# Fitting a minibinder to an actinomycete carrier domain

The surface this binder covers is mostly helical, with a stretch of loop along one side, and it mixes greasy leucine and methionine side chains with several acidic ones. It belongs to a carrier domain-containing protein from Actinomycetes. The binder is a 94-residue minibinder that meets it with its first and third helices.

Target sequence: MYEWLHKTLVTRLNLPQGGITPQATPEEAGLDSLAVTELVMVLKDELGVTVDEDELYELRTIGDIAAFLEARSGSGARGEPVVR

Starting binder: SDRARRAAYEQTLKRLESFYRLVWGHIGEEFHAEADRIYREGAAELEAVYDRYAREGGPVDDLAEELSRALHRHGDRLKELLLESERAARAASN

Structure prediction before any mutation:
């Protein structure tokens, strides 16, 4: 999830890669209000994951966002690991 | 420098275009003309800001800040359109 998130922030949202690390705050990564809205739309489009902007604003780091997204998408992925 | 100013402009324009394309794909057809207009106005403003700095010079940080303000102004307009489209779709659902 983190690798996908990092790639998405840089290539889809066009954020500077120098500020994006697992320990970076959203501010340090350049994840402003516009970028948060973009990310929500991209999550829906590419992963089928529905996330409210307010849920993202509660998270402290890019790594925490990645963990949150993995857990949110994990309800479908959790079903998949049971299958194999 | 001229390279740095151009890079700031191109980066900001890419952000506007990316957001515009995402919003366009998420809104009802009846909102596409307004989204197109917002994008064209925003792109024109970003270009005009860049052209002024390219002619007159000026600190890259000042240019970047001005481009960022224009980006968010027009981005907020697109976000309003996205929210309006969502309300319309919810009201129309059976």
């Amino acid at each position: 999830m983190y690798e996908w998130l990092h790639k998405t922030l840089v290539t889809r949202l066009n954020l500077p890669q120098g500020g994006i690390t697992p320990q970076a705050t959203p501010e340090e990564a350049g994840l402003d209000s516009l970028a948060v809205t973009e990310l929500v739309m991209v999550l829906k489009d590419e992963l089928g994951v529905t996330v409210d902007e307010d849920e993202l604003y509660e998270l402290r780091t890019i790594g925490d966002i990645a963990a949150f997204l993995e857990a949110r998408s994990g309800s479908g992925a959790r079903g998949e690991p049971v299958v194999r | 420098s001229d390279r740095a100013r151009r890079a700031a402009y191109e980066q900001t324009l890419k952000r506007l275009e990316s957001f515009y394309r995402l919003v366009w794909g998420h809104i009802g057809e009846e909102f596409h003309a307004e989204a197109d207009r917002i994008y064209r106005e925003g792109a024109a403003e970003l270009e005009a800001v860049y052209d002024r700095y390219a002619r007159e010079g000026g600190p890259v940080d000042d240019l970047a800040e001005e481009l960022s303000r224009a980006l968010h102004r027009h981005g907020d307009r697109l976000k309003e359109l996205l929210l309006e489209s969502e309300r319309a779709a919810r009201a129309a659902s059976n």

All the structures and binding effects here come from computer prediction, not from experiments. Each variant is compared with the parent sequence, meaning the best design up to that point.

## 1. N94Q

Does N94Q qualify as an improvement? N94 ends the binder chain and has no lasting contact with the target.

It doesn't; predicted binding is flat. Q94 makes no steady contact either, so the longer amide probably has nothing to act on.

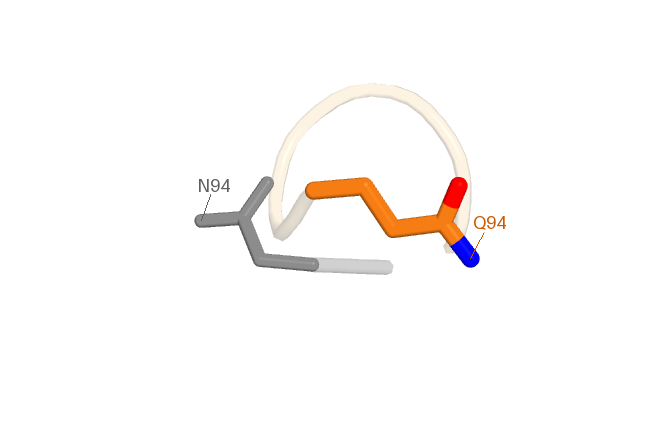
N94Q, with the old side chain in gray and the new one in orange; target residues would be blue, but none is near enough to draw. Only one of the repeated predictions is pictured each time, with dashes for its possible hydrogen bonds; only those that persist from model to model count as bonds in the text.

## 2. R15A

Should R15A bind worse than the parent sequence? R15, on binder helix 1, rests against target L15 and forms a salt bridge with target D32.

Yes, it is predicted to bind worse. A15 only grazes target N14 and E38, and binder Q11 loses its hydrogen bond to the N14 backbone. Alanine has neither the reach nor the charge to pair with D32, which likely explains the drop.

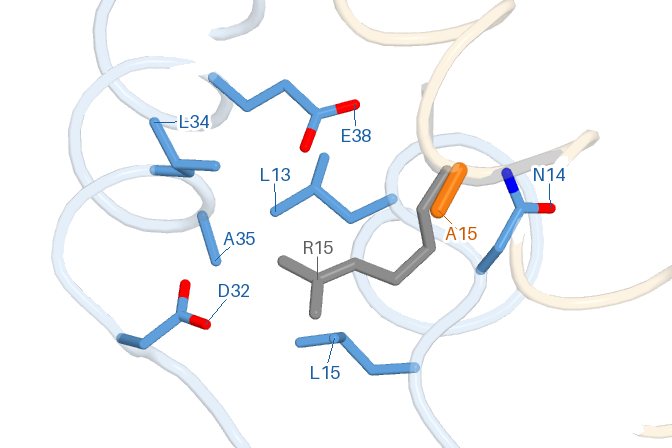
R15A, with target residues including L15, D32 and E38.

## 3. G75D

How does binding shift, if at all, with G75D? G75 sits on binder helix 3, just brushing target L34.

The prediction shifts sharply downward. D75 presses against L34, while binder F19 loses that leucine and R15 loses both L15 and D32. Binder H26 and H72 gain contacts, apparently too little to compensate. A carboxylate against a greasy side chain is a poor match, and its bulk may also displace helix 1.

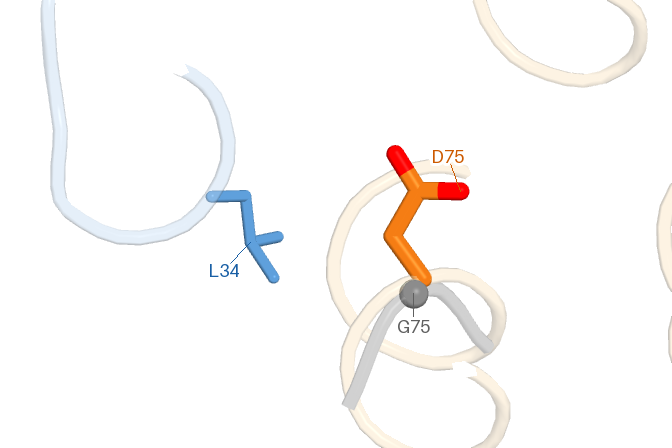
G75D beside target L34.

## 4. R15N

Does R15N outperform the parent sequence? It swaps the arginine that reaches target L15 and D32 for a short, neutral amide.

No, it underperforms in the model. N15 merely skims target N14, and the Q11 hydrogen bond goes again, although binder H26 and H72 pick up packing. Polarity alone seems no replacement for a long, positive side chain.

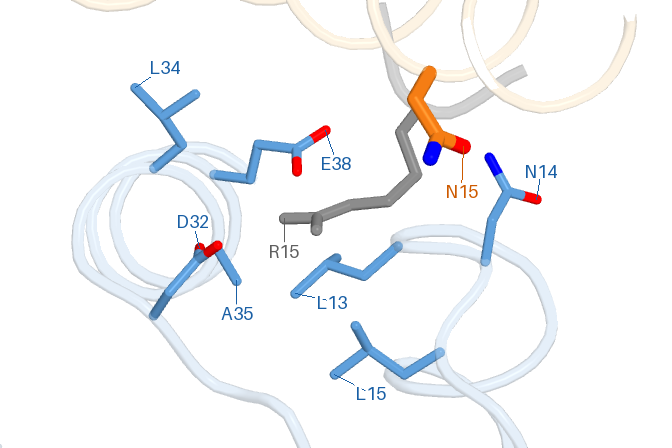
R15N, with target residues including N14, L15 and D32.

## 5. S18N

Does S18N count as a gain? S18, on binder helix 1, hydrogen-bonds to target E38 and the backbone of target R12.

It doesn't; computed binding stays level. N18 makes both of the same bonds, suggesting that either small polar residue can serve. Elsewhere, binder H26 gains target K44, while Q11 loses its hydrogen bond and R15 its packing on L15.

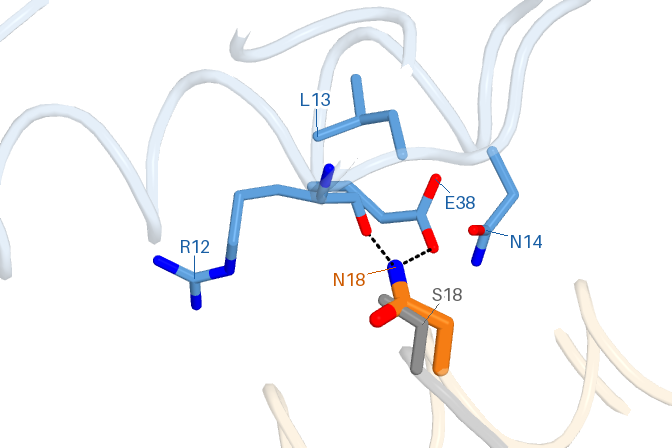
S18N, with target R12, L13, N14 and E38.

## 6. L71V

Is L71V expected to weaken binding? L71, on binder helix 3, lies against target L34.

Yes, the variant is predicted to be worse. V71 hardly reaches L34, and binder R15 slips off target L15, though H26 gains K44. Valine is still hydrophobic but is one carbon shorter, probably too short to cover the leucine.

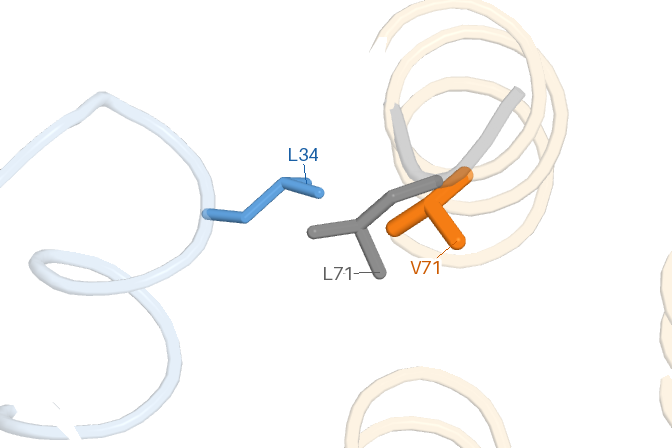
L71V beside target L34.

## 7. R15W

What does R15W do to binding? A large aromatic ring takes the place of the arginine that contacts target L15 and D32.

Modelled binding shifts downward. W15 makes only glancing contact with target L13 and N14, and target L34 trades binder L71 for H72. Small, polar and bulky replacements have now all lost the salt bridge, pointing to arginine's combination of charge and reach.

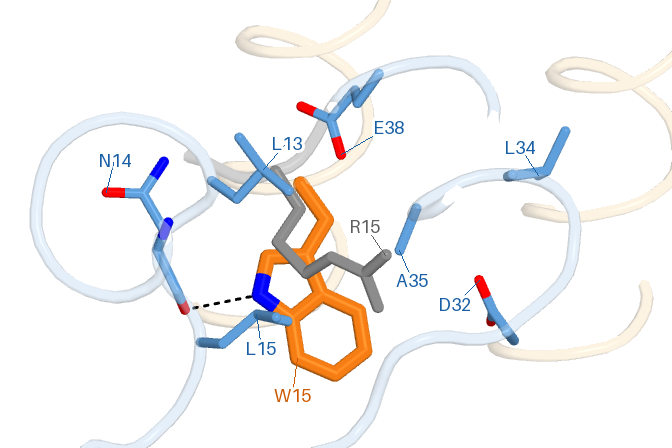
R15W, with target residues including L13, N14 and D32.

## 8. L22F

Does L22F beat the parent sequence? L22, on binder helix 1, nestles against target E38, M41 and V42.

No, it is predicted to fall far behind. F22 touches T37, E38 and M41, but binder F19 and V23 both lose M41. The ring seems to crowd its neighbors away from the methionine.

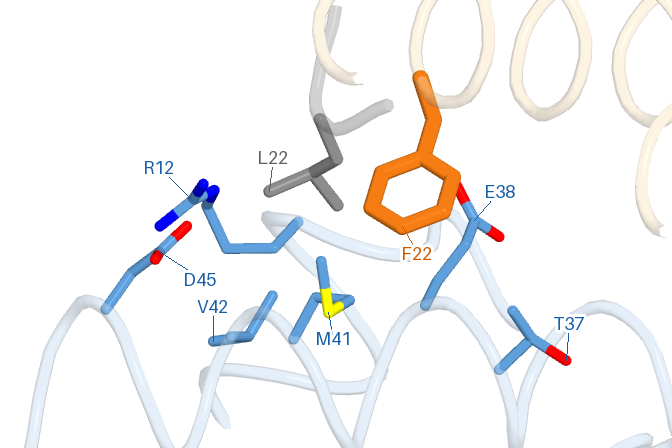
L22F, with target residues including T37, E38, M41 and V42.

## 9. Q11R

Does Q11R make the cut? Q11, on binder helix 1, hydrogen-bonds to the backbone of target N14.

It does; predicted binding goes up, and Q11R joins the parent sequence. R11 gives up the hydrogen bond and lies against target P16. Its long aliphatic stem may suit the proline ring, and its charge may suit an acidic target. The contacts don't fully explain the gain, since binder F19 and V23 lose M41 and L22 loses V42.

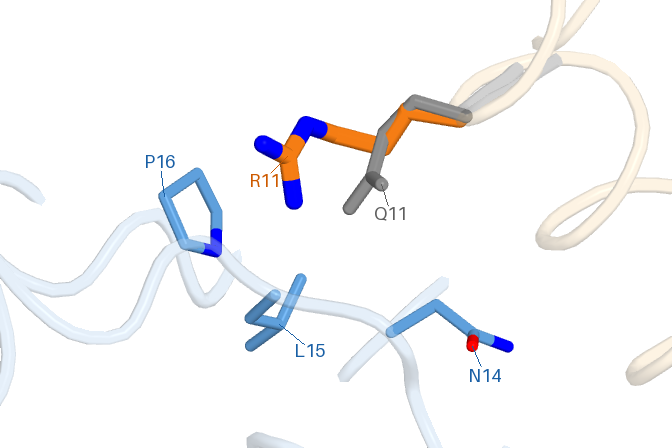
Q11R, with target N14, L15 and P16.

## 10. K79H

Should K79H bind less well than the new parent sequence? K79, on binder helix 3, packs against and hydrogen-bonds to target T37, and forms a salt bridge with target E53.

No, it is expected to bind about equally, and K79 stays. H79 keeps only the packing on T37. This salt bridge appears more dispensable than the one at R15, perhaps because water competes for it.

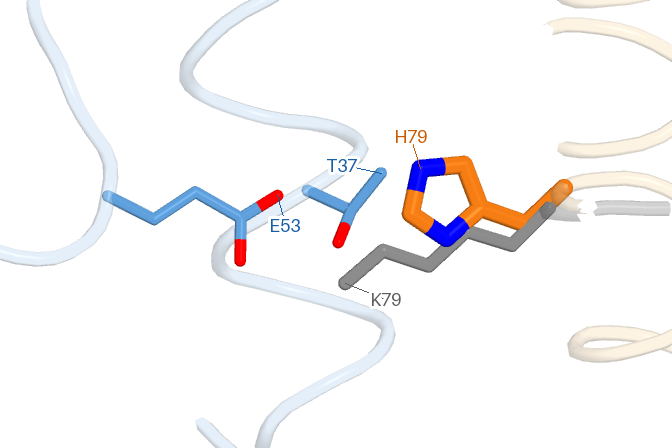
K79H, with target T37 and E53.

## 11. L71V with R11 in place

Does binding move when L71V is made in the updated parent sequence? Binder L71 still rests on target L34.

It moves down in the prediction. V71 again falls almost out of reach of L34, this time with no other contacts changing. That strengthens the inference that side-chain length matters here.

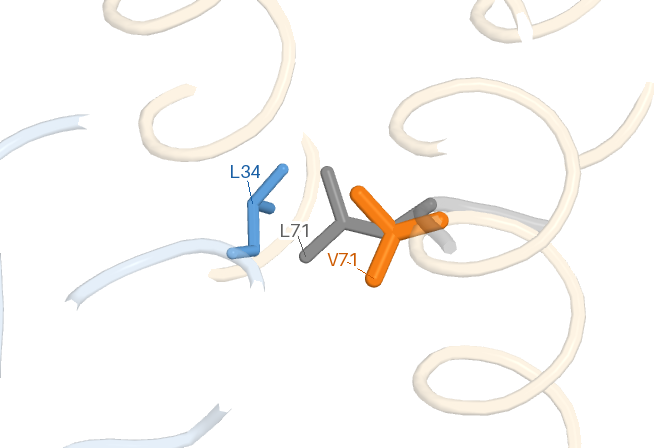
L71V in the updated parent sequence, beside target L34.

## 12. H32R

Does H32R outdo the parent sequence? H32 is on binder helix 2 and has no stable contact with the target.

No, the two are predicted to perform alike. R32 finds no partner either, so extra positive charge away from the interface seems to offer little.

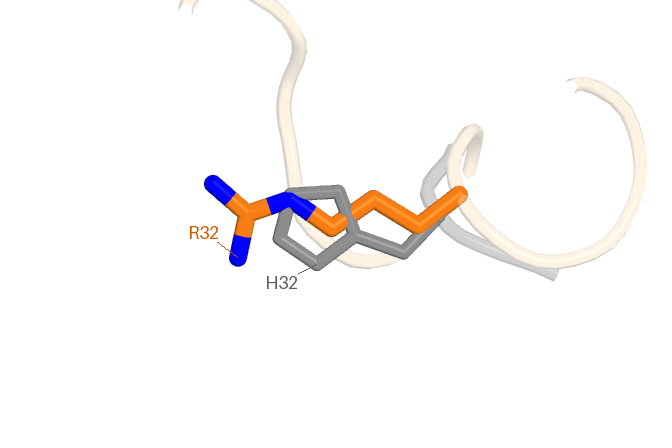
H32R, with no target residue near enough to draw.

## 13. L22A

Does L22A earn a place? In the current parent sequence, binder L22 contacts target E38 and M41.

It does; computed binding rises, and L22A is carried forward alongside Q11R. A22 touches only M41, but binder F19 and V23 regain that methionine and H26 picks up target K44. S18 loses its bond to the target R12 backbone. Together with L22F, this suggests that a small residue lets its neighbors settle onto the target.

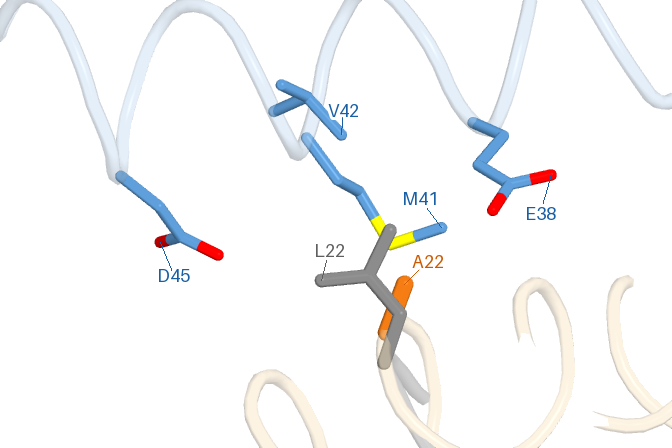
L22A, with target E38, M41, V42 and D45.

## 14. F19S

Would F19S bind worse than the parent sequence? F19, on binder helix 1, spans target L34, T37, E38 and M41.

Yes, far worse by prediction. S19 keeps L34 and hydrogen-bonds to E38, but binder R11 loses P16 and H72 loses its packing on L34. One hydrogen bond probably cannot repay the loss of a ring covering so much surface.

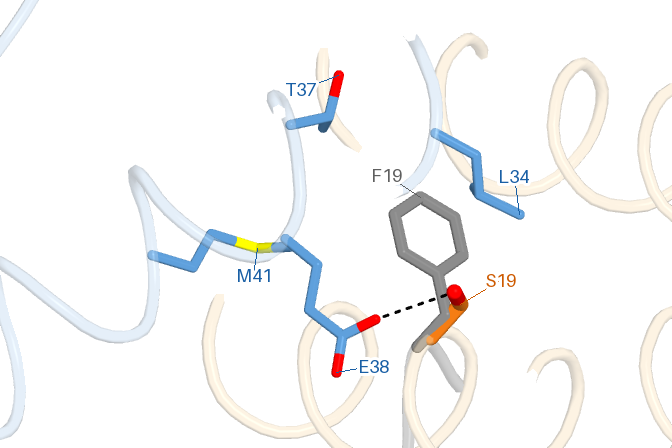
F19S, with target L34, T37, E38 and M41.

## 15. L82E

Which way, if any, does L82E move binding? L82, on binder helix 3, sits against target M41.

Predicted binding falls. E82 holds no steady contact, and binder H26 loses target K44. A charged side chain likely prefers water to the methionine, leaving it less covered.

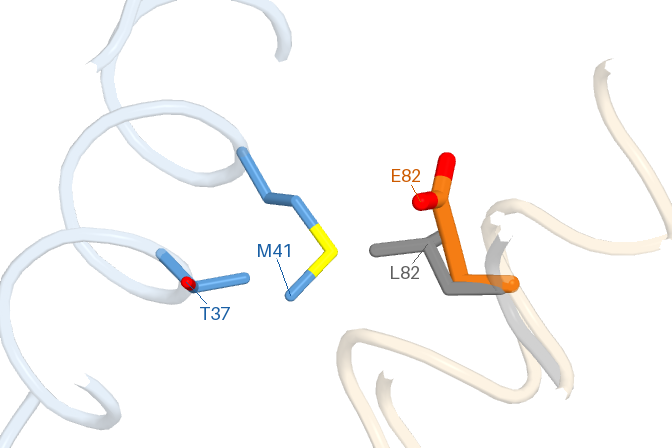
L82E, with target T37 and M41.

## 16. E17R

Does E17R perform better than the parent sequence? E17 lies on binder helix 1 but makes no consistent target contact.

No, they come out alike in the model. R17 also stays clear of the target, although binder S18 recovers its bond to the R12 backbone. Reversing a charge seems to matter little without a partner.

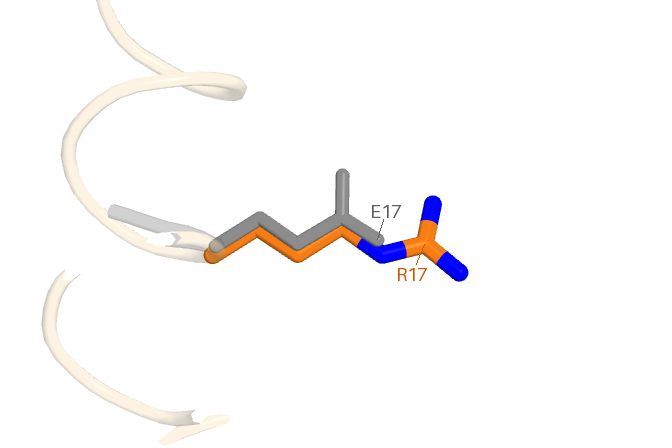
E17R, with no target residue close enough to show.

## 17. L82V

Is L82V worth keeping? It replaces the binder leucine resting on target M41 with a smaller hydrophobic residue.

It isn't; expected binding goes down. V82 scarcely touches M41, binder R11 loses P16, and H26 loses both K44 and its hydrogen bond to D45. With glutamate also unfavorable, this position appears to need both greasiness and reach.

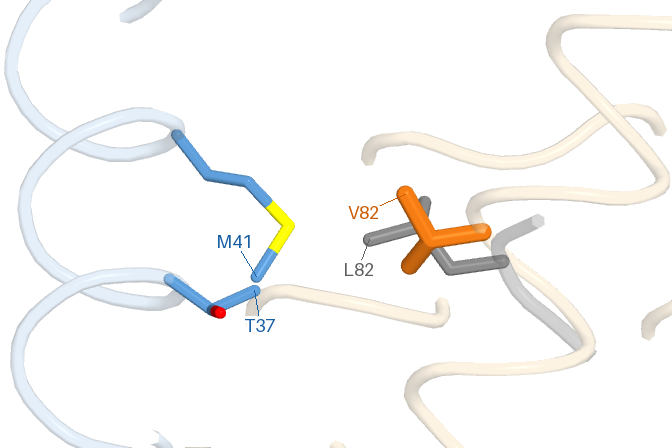
L82V, with target T37 and M41.

## What this target wants

The best design is Q11R+L22A. It is predicted to bind far better than the starting binder, and its interface is modelled with confidence.

Final binder: SDRARRAAYERTLKRLESFYRAVWGHIGEEFHAEADRIYREGAAELEAVYDRYAREGGPVDDLAEELSRALHRHGDRLKELLLESERAARAASN

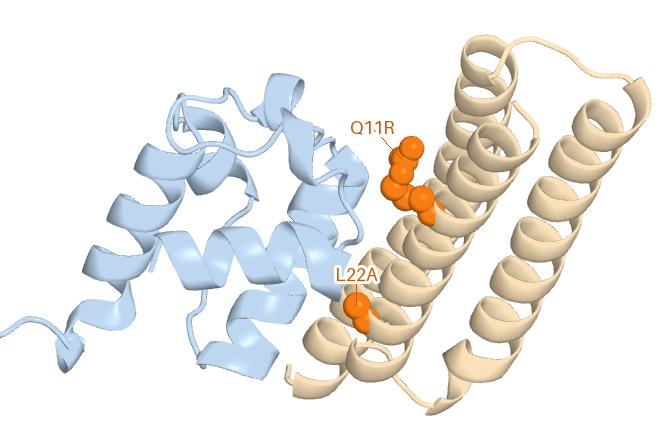
The final complex, with the target in pale blue, the binder in pale orange and the substituted side chains as orange spheres.

The predictions favor a close hydrophobic fit around target L34 and M41. On the binder, that means a broad ring at F19, full-length leucines at 71 and 82, and a small residue at 22 that leaves room for F19 and V23.

Along the target's loops, they favor arginine at binder position 15 to pair with D32, and at 11 to lie against P16. Binder H26 and H72 hydrogen-bond to target D45 and D32, though neither histidine is varied here. Binder position 18 accepts serine or asparagine, 79 accepts lysine or histidine, and the substitutions at 17, 32 and 94 make little predicted difference.

The predictions argue against bulk at binder position 22, acidic residues at 75 or 82, shortening L71 or L82, and giving up the ring of F19 or the salt bridge of R15.